Q: What is the target, and where is its site? Here are the starting sequences.

Target: MIRITNTIEYDETRRIIKVRKEKLTMEDTIALAFSRILEKENVRYAIVAGYVALLFGRSRRSDDVDFIIENISLGKFASLCEKLFKAGFKFLHSNEKTLETVRMAYHSLEKGDRIRFTFGEYPIPNVEMKFATTRLDKISIEESMMIHVNEDVLRISPLELQIAYKLYLGSEKDVEDARFLYKLFKNILDGEKLSKWCRLLDVNLKCLES

Binder: MTRAEKDLKNLRDHLAELRKTIASGDKELTAGIASFTRSSIEDYRQYYPEEVENDPEIQEVIARLDRLMS

This is the structural model for those sequences.
Amino acid sequence: MIRITNTIEYDETRRIIKVRKEKLTMEDTIALAFSRILEKENVRYAIVAGYVALLFGRSRRSDDVDFIIENISLGKFASLCEKLFKAGFKFLHSNEKTLETVRMAYHSLEKGDRIRFTFGEYPIPNVEMKFATTRLDKISIEESMMIHVNEDVLRISPLELQIAYKLYLGSEKDVEDARFLYKLFKNILDGEKLSKWCRLLDVNLKCLES
Amino acid sequence: MTRAEKDLKNLRDHLAELRKTIASGDKELTAGIASFTRSSIEDYRQYYPEEVENDPEIQEVIARLDRLMS
């Protein structure tokens, strides 16, 4: 067990990051609720993008939590949607819980587009979801890391890939997130993997040291 | 169209889709559509219990869902 902070530990034997939170954010709540349903339905996934930094303590908010899920059939997607609706998720742009809206959402996913769900009465944050379409998407799922948030679980894309990808995106916010994650997890990051991702994405590791 | 008329239409569309799916022989699609249809009927029964109880088409589908999902 490697201590990262007073509230974050790494179990290197199981390759699990453990986060203790006294109070969950709305982003945490939505991420855990959606993840629980994906797990119960045996749909592989990884959480990516901005929420991951928030999970580990960045003091900013996000309008969404981004999921990449494995490609699934329309039948499995319909079953997934039924469980999501029962749990209080709704499509962002349609309150109709019909086969027509499910088929339309599936069609969008097949084209590589993202779809969005709201949770409960809250218009934000929402879940944004896509099928894995790129090689990086598939690797994010295949090499996902399990995170324990108190008694709950979720999965994120590998930290090395997230850091490199945030540098690739290159916005001020993304670079700040990448530096935050790098500094926080430097003792457990695989430097060889991080370097390989940076070369693949044509980004300079020096940005992490400024 | 009233809310009740819209809800009835949506339910009937679900039933028609389930029938097509069963006829196709695609078992995974049928299981997913059946699960979704059962939830729709449960919601519909909550708001329109007499319509559910008195419609032989809806009752036939309920019986079929019980067989498919048992």

A: It is an archaeal nucleotidyl transferase of the AbiEii/AbiGii toxin family. The site spans the helical stretches L74 to K86 and L99 to R103, plus loop residues S73, K97 and T98. All structures and binding effects here are computed estimates, untested by experiment.

Q: The starting binder is the initial template and has no reliable placement on the target. What does E17→Q, in its first helix, do?

A: It is predicted to be damaging. The placement stays uncertain, so contacts cannot explain the cost of removing this charge.

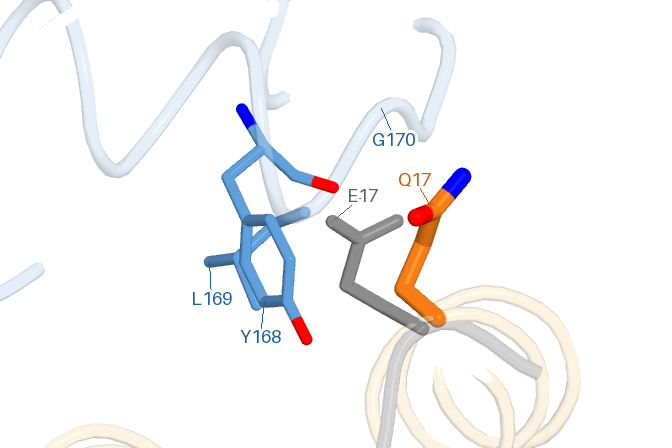
E17→Q near target Y168, L169 and G170, with the old binder overlaid on the new pose (old side chain gray, new orange, target residues blue). Dashes in these pictures mark polar contacts in a single prediction; the text follows the consensus of the predictions, so the two can differ.

Q: What about G32→M, in the second helix, where the glycine has no established contacts?

A: This substitution is predicted to destabilize the complex. The candidate still lacks a dependable binding mode, leaving the reason open.

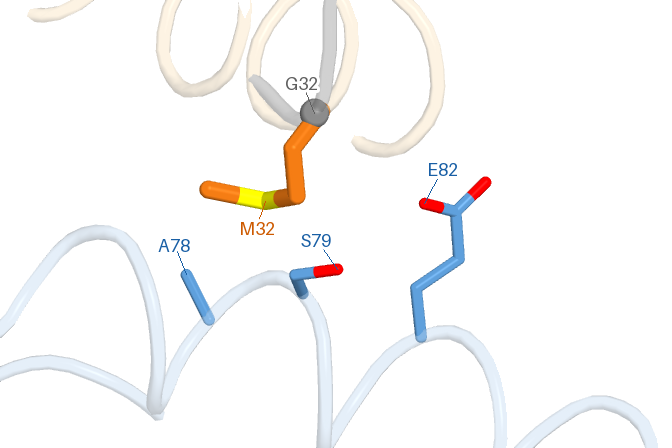
G32→M near target A78, S79 and E82, with the old binder overlaid on the new pose.

Q: And L29→A, in the same helix, also without known partners?

A: It is predicted to stabilize the complex greatly, and becomes the template. The binder now has a defined position, with A29 just grazing target G75. Leucine may have been too bulky to let the helix settle there.

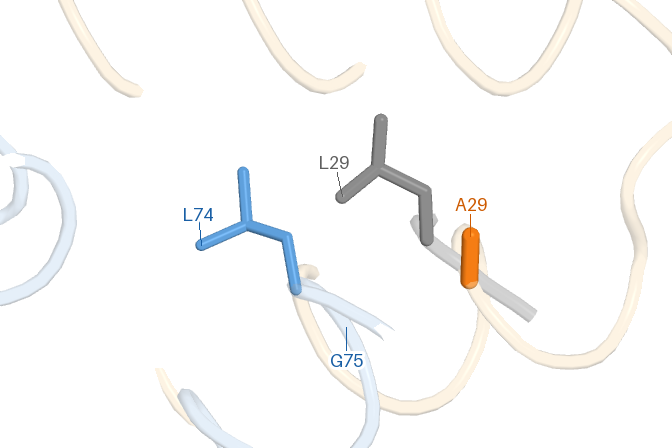
L29→A beside target L74 and G75.

Q: Binder E17 now rests against target L99 and forms a salt bridge with R103. How does E17→Y fare?

A: It is predicted to be severely damaging, and the placement becomes unreliable. Tyrosine cannot replace the charge pairing, and its ring may fit poorly.

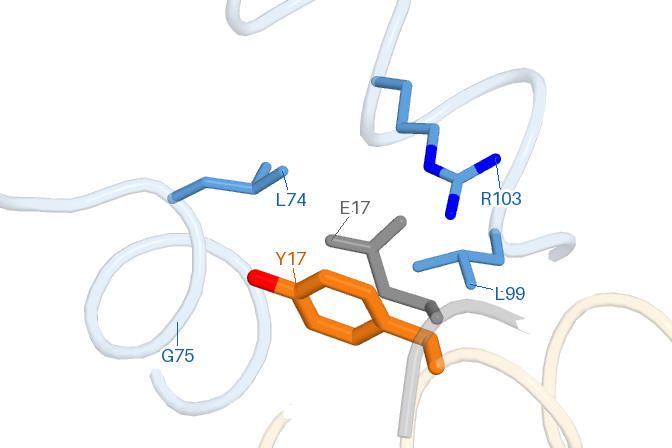
E17→Y with target L74, G75, L99 and R103.

Q: D7, in the binder's first helix, has no lasting contact with the target. What of D7→I?

A: The change is predicted to be advantageous and is carried forward. I7 also stays off the target, and binder R3 loses a salt bridge to target E96. The contacts don't explain the gain, which may arise within the binder's fold.

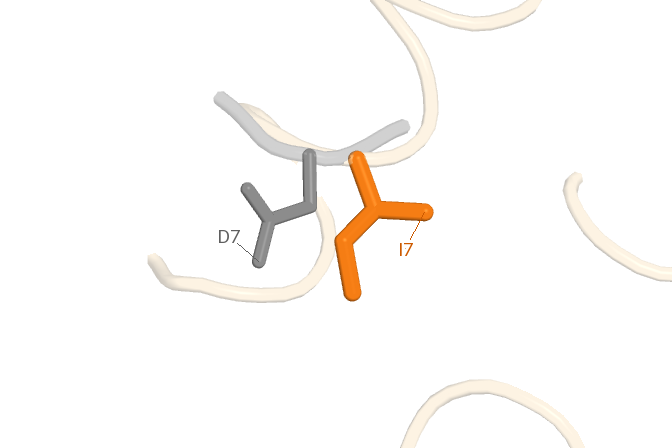
D7→I, with no target residue close enough to draw.

Q: F36, on the binder's second helix, nestles among target A78, E82, F85, T98, L99 and V102. What happens with F36→M?

A: Methionine is predicted to destabilize the complex. It loses F85 while keeping the other neighbors, so a flexible chain probably fills this largely nonpolar pocket less well than a flat ring.

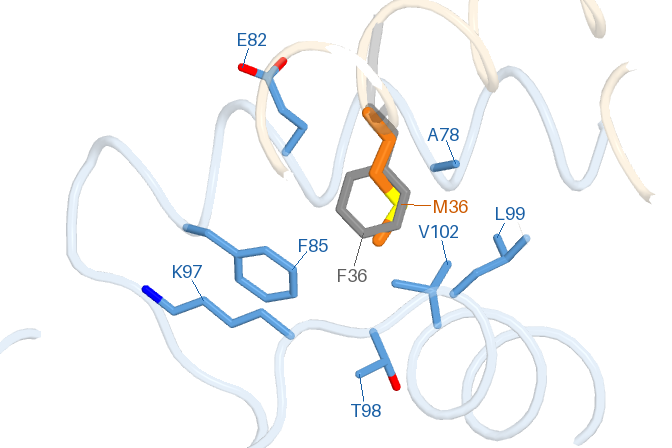
F36→M among target A78, E82, F85, T98, L99 and V102.

Q: D13, in the binder's first helix, touches target L99 and pairs with R103. What does D13→L do?

A: It is predicted to be damaging. Leucine lies against L99, E100 and R103, but the salt bridge goes, as does binder N10's hydrogen bond to the L99 backbone. Binder E28 gains contact with target K76, and binder S39 a hydrogen bond to E82, apparently without making up the loss.

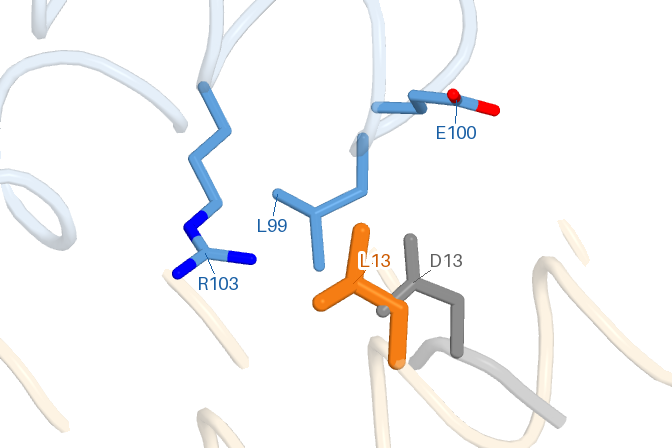
D13→L with target L99, E100 and R103.

Q: I33, in the binder's second helix, sits against target G75. How about I33→R?

A: Arginine is predicted to destabilize the complex severely, and no trustworthy placement remains. Glycine lets a helix approach closely, which likely leaves little room for a long, charged side chain.

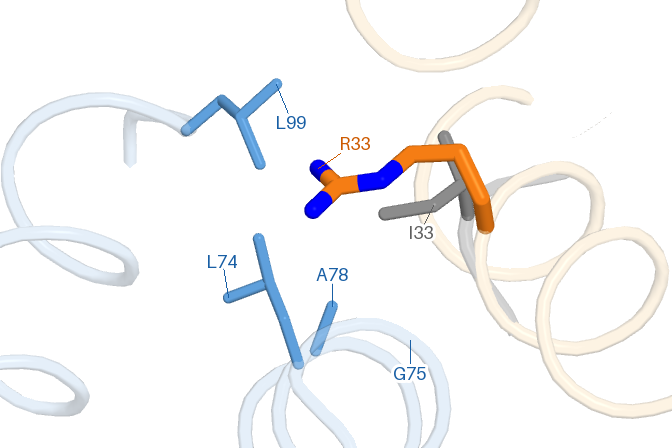
I33→R overlaid on the earlier design's pose, near target L74, G75, A78 and L99.

Q: Binder S35, in that helix too, hydrogen-bonds to target E82. What follows from S35→P?

A: It is predicted to be highly damaging, and the binding mode becomes uncertain. Proline lacks both the hydroxyl and the backbone amide hydrogen, so it probably removes that bond and distorts the helix beside F36.

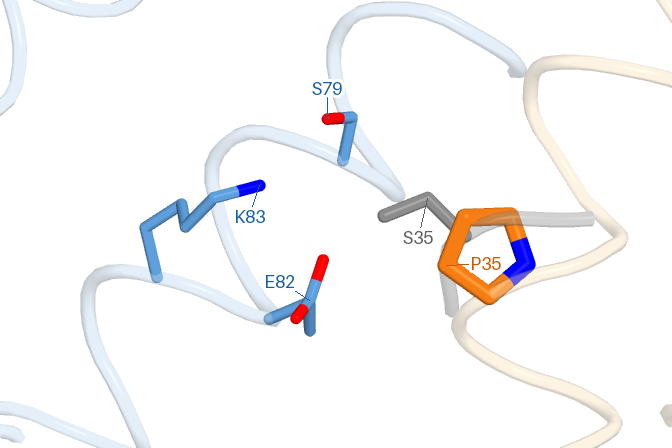
S35→P overlaid on the earlier design's pose, near target S79, E82 and K83.

Q: N10, in the binder's first helix, touches target T98 and hydrogen-bonds to the L99 backbone. What about N10→S?

A: Serine is predicted to destabilize the complex sharply. It keeps no steady hold on the target, binder K9 loses its salt bridge to E100, and binder D13 leaves L99. Serine seems too short to anchor this stretch.

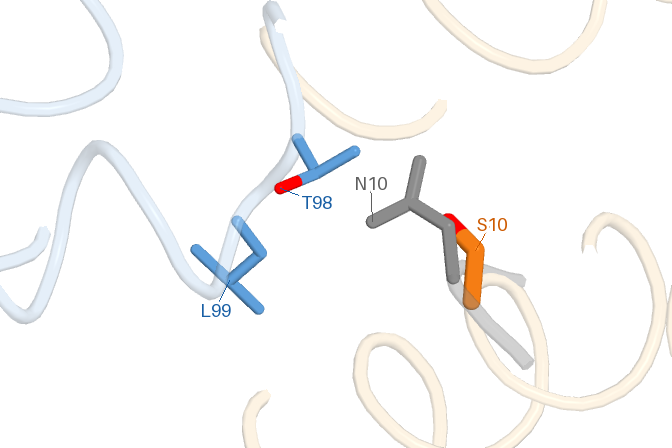
N10→S with target T98 and L99.

Q: And N10→H, replacing that same asparagine?

A: It is predicted to be damaging, though less so. Histidine reaches T98, but the backbone bond and the same K9 and D13 contacts disappear. Both candidates suggest that asparagine's precise length and geometry help seat its neighbors.

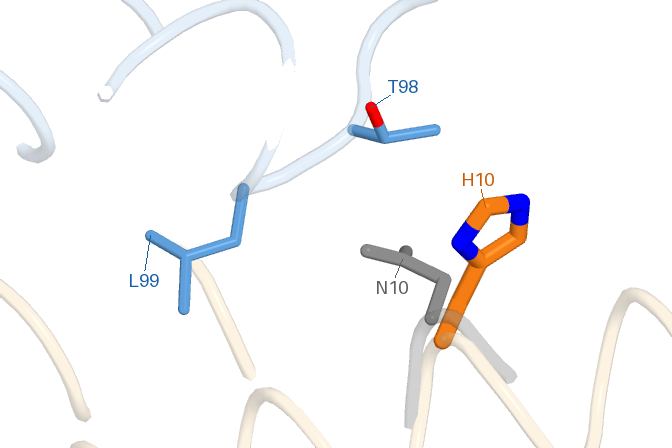
N10→H with target T98 and L99.

Q: Returning to binder F36 in its pocket, what does F36→T do?

A: Threonine is predicted to destabilize the complex. It touches only target A78 and E82, probably leaving the pocket underfilled. Elsewhere, binder E28 meets target K76, and binder S39 trades packing against E82 for a hydrogen bond.

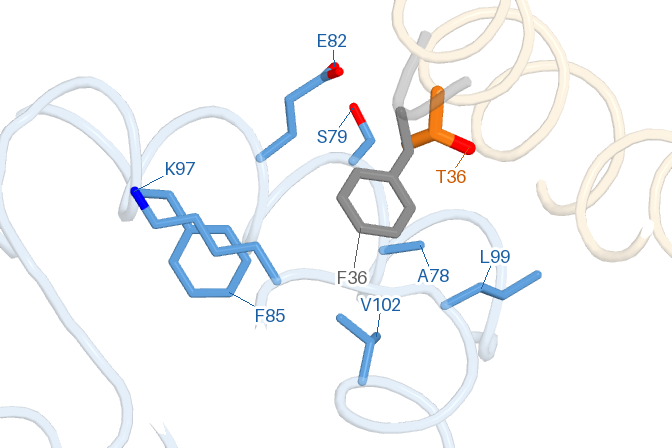
F36→T with target A78, E82, F85, L99 and V102.

Q: R3, early in the binder's first helix, no longer has a steady target partner. What of R3→Q?

A: It is predicted to be advantageous and joins the template. Q3 makes no lasting contact either, so the interface offers no explanation. Removing positive charge near a helix's amino end may favor the helix itself.

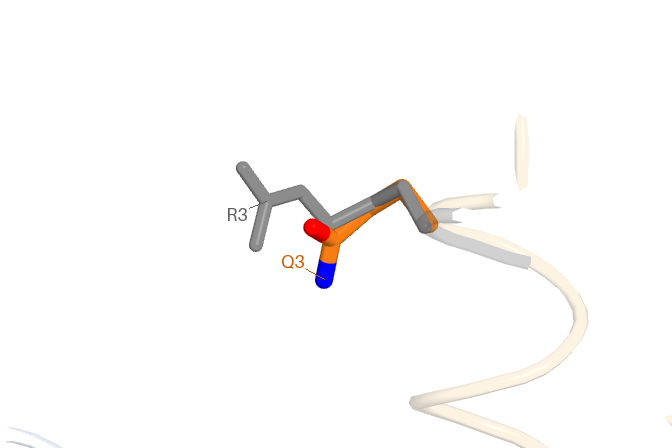
R3→Q, with no target residue close enough to draw.

Q: S39, in the binder's second helix, lies against target E82 and hydrogen-bonds to K86. How does S39→R fare?

A: It is predicted to be strongly damaging. Arginine touches both residues and forms a salt bridge with E82, but brings its positive charge close to K86. Repulsion and crowding plausibly outweigh the new pairing.

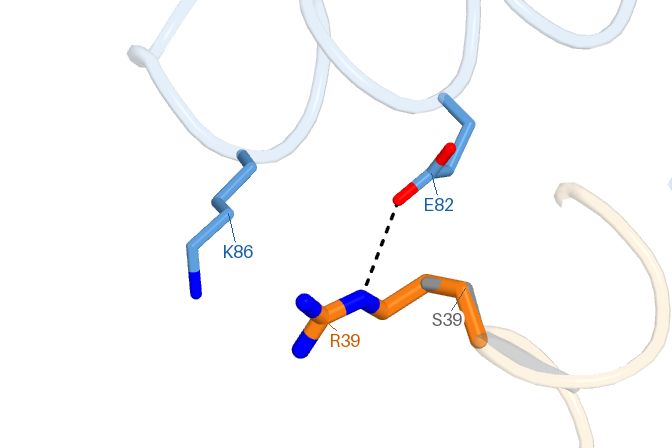
S39→R with target E82 and K86.

Q: What happens with F36→W, in the binder position facing target F85 and V102?

A: Tryptophan is predicted to destabilize the complex greatly, leaving the placement in doubt. Its double ring may be too large. Taken with methionine and threonine, this suggests a pocket closely matched to phenylalanine.

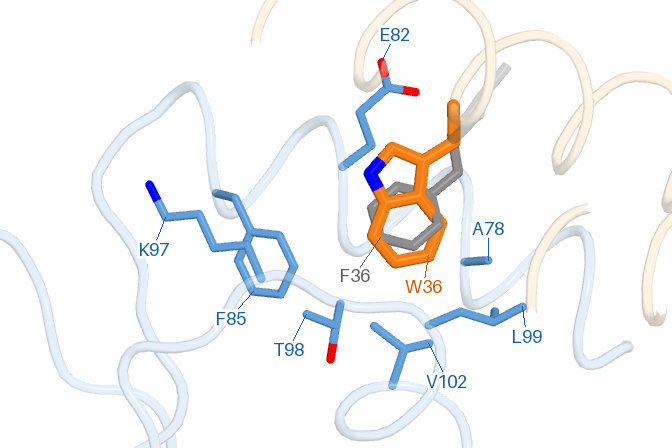
F36→W among target A78, E82, F85, T98, L99 and V102.

Q: R64, in the binder's fourth helix, makes no sustained target contact. What about R64→E?

A: The charge reversal is predicted to stabilize the complex and is kept in the template. E64 remains away from the target, so any reason is indirect, perhaps a better charge balance within the binder.

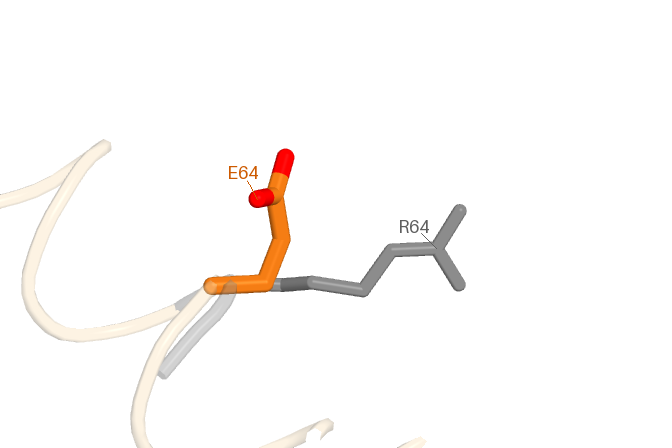
R64→E, with no target residue close enough to draw.

Q: And I33→V, where the binder's isoleucine meets target G75?

A: It is predicted to be damaging. Valine, a carbon shorter, only brushes G75. Together with arginine, it suggests that this spot needs a nonpolar side chain of just enough reach.

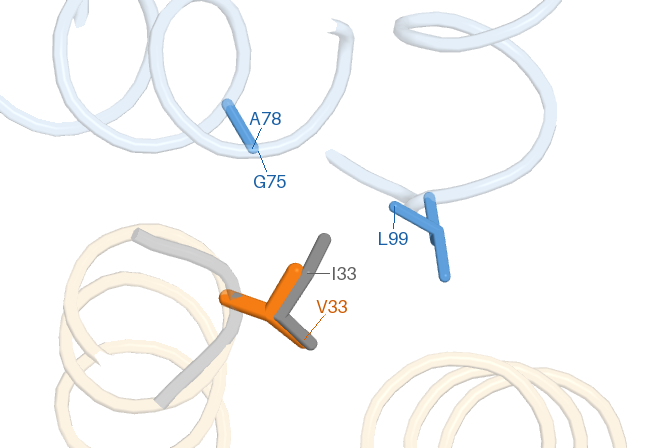
I33→V with target G75, A78 and L99.

Q: H14, in the binder's first helix, leans on target L99. What does H14→I do?

A: It is predicted to be tolerated, with essentially no change, so the template keeps histidine. Isoleucine also contacts L99, while binder F36 loses touch with target E82. Either side chain seems able to cover the leucine.

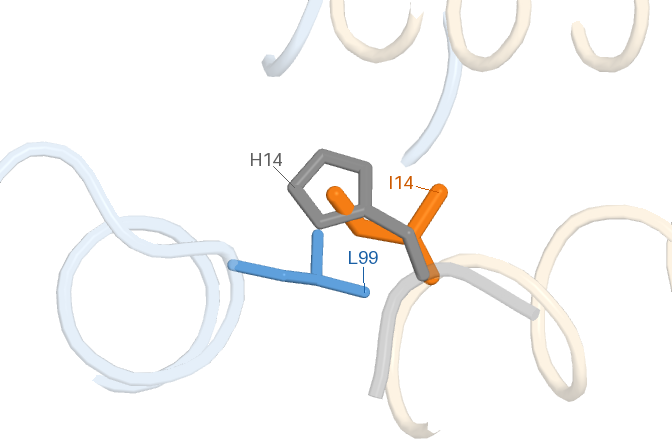
H14→I beside target L99.

Q: Which design comes out best overall?

A: The one carrying R3→Q/D7→I/L29→A/R64→E. It is predicted to be far more advantageous than the start, with a confidently modeled interface.

Final binder: MTQAEKILKNLRDHLAELRKTIASGDKEATAGIASFTRSSIEDYRQYYPEEVENDPEIQEVIAELDRLMS

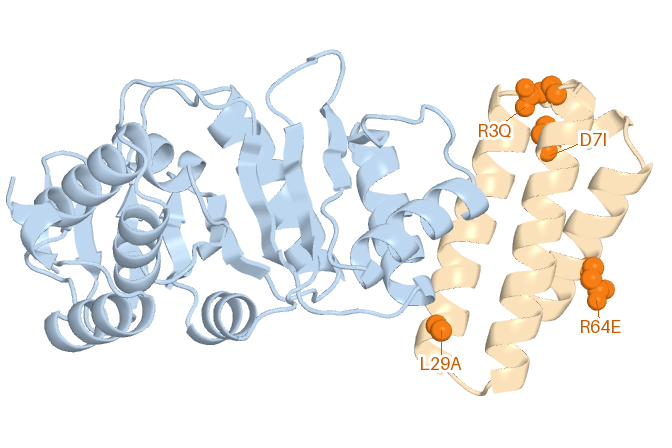
The final complex, with the target pale blue, the binder pale orange and side chains that differ from the start as orange spheres.

Q: What does this target want from a binder?

A: The predictions favor two helices sharing the interface. On the binder's second helix, F36 fills the pocket lined by target A78, F85, L99 and V102, while I33 and a small residue at 29 fit near target G75. Small polar side chains suit 35 and 39, beside target E82, with S35 also bonding to K83.

On the first helix, the models favor N10 for bonding to the target's L99 backbone, and acidic D13 and E17 for pairing with its R103. Binder K9 pairs with target E100, and position 14 accepts histidine or isoleucine. Away from the interface, Q3, I7 and E64 are favored for reasons that remain uncertain.

The predictions argue against resizing binder residues 10, 33 or 36, leucine at 29, proline at 35, removing the acids facing target R103, and placing arginine beside target K86.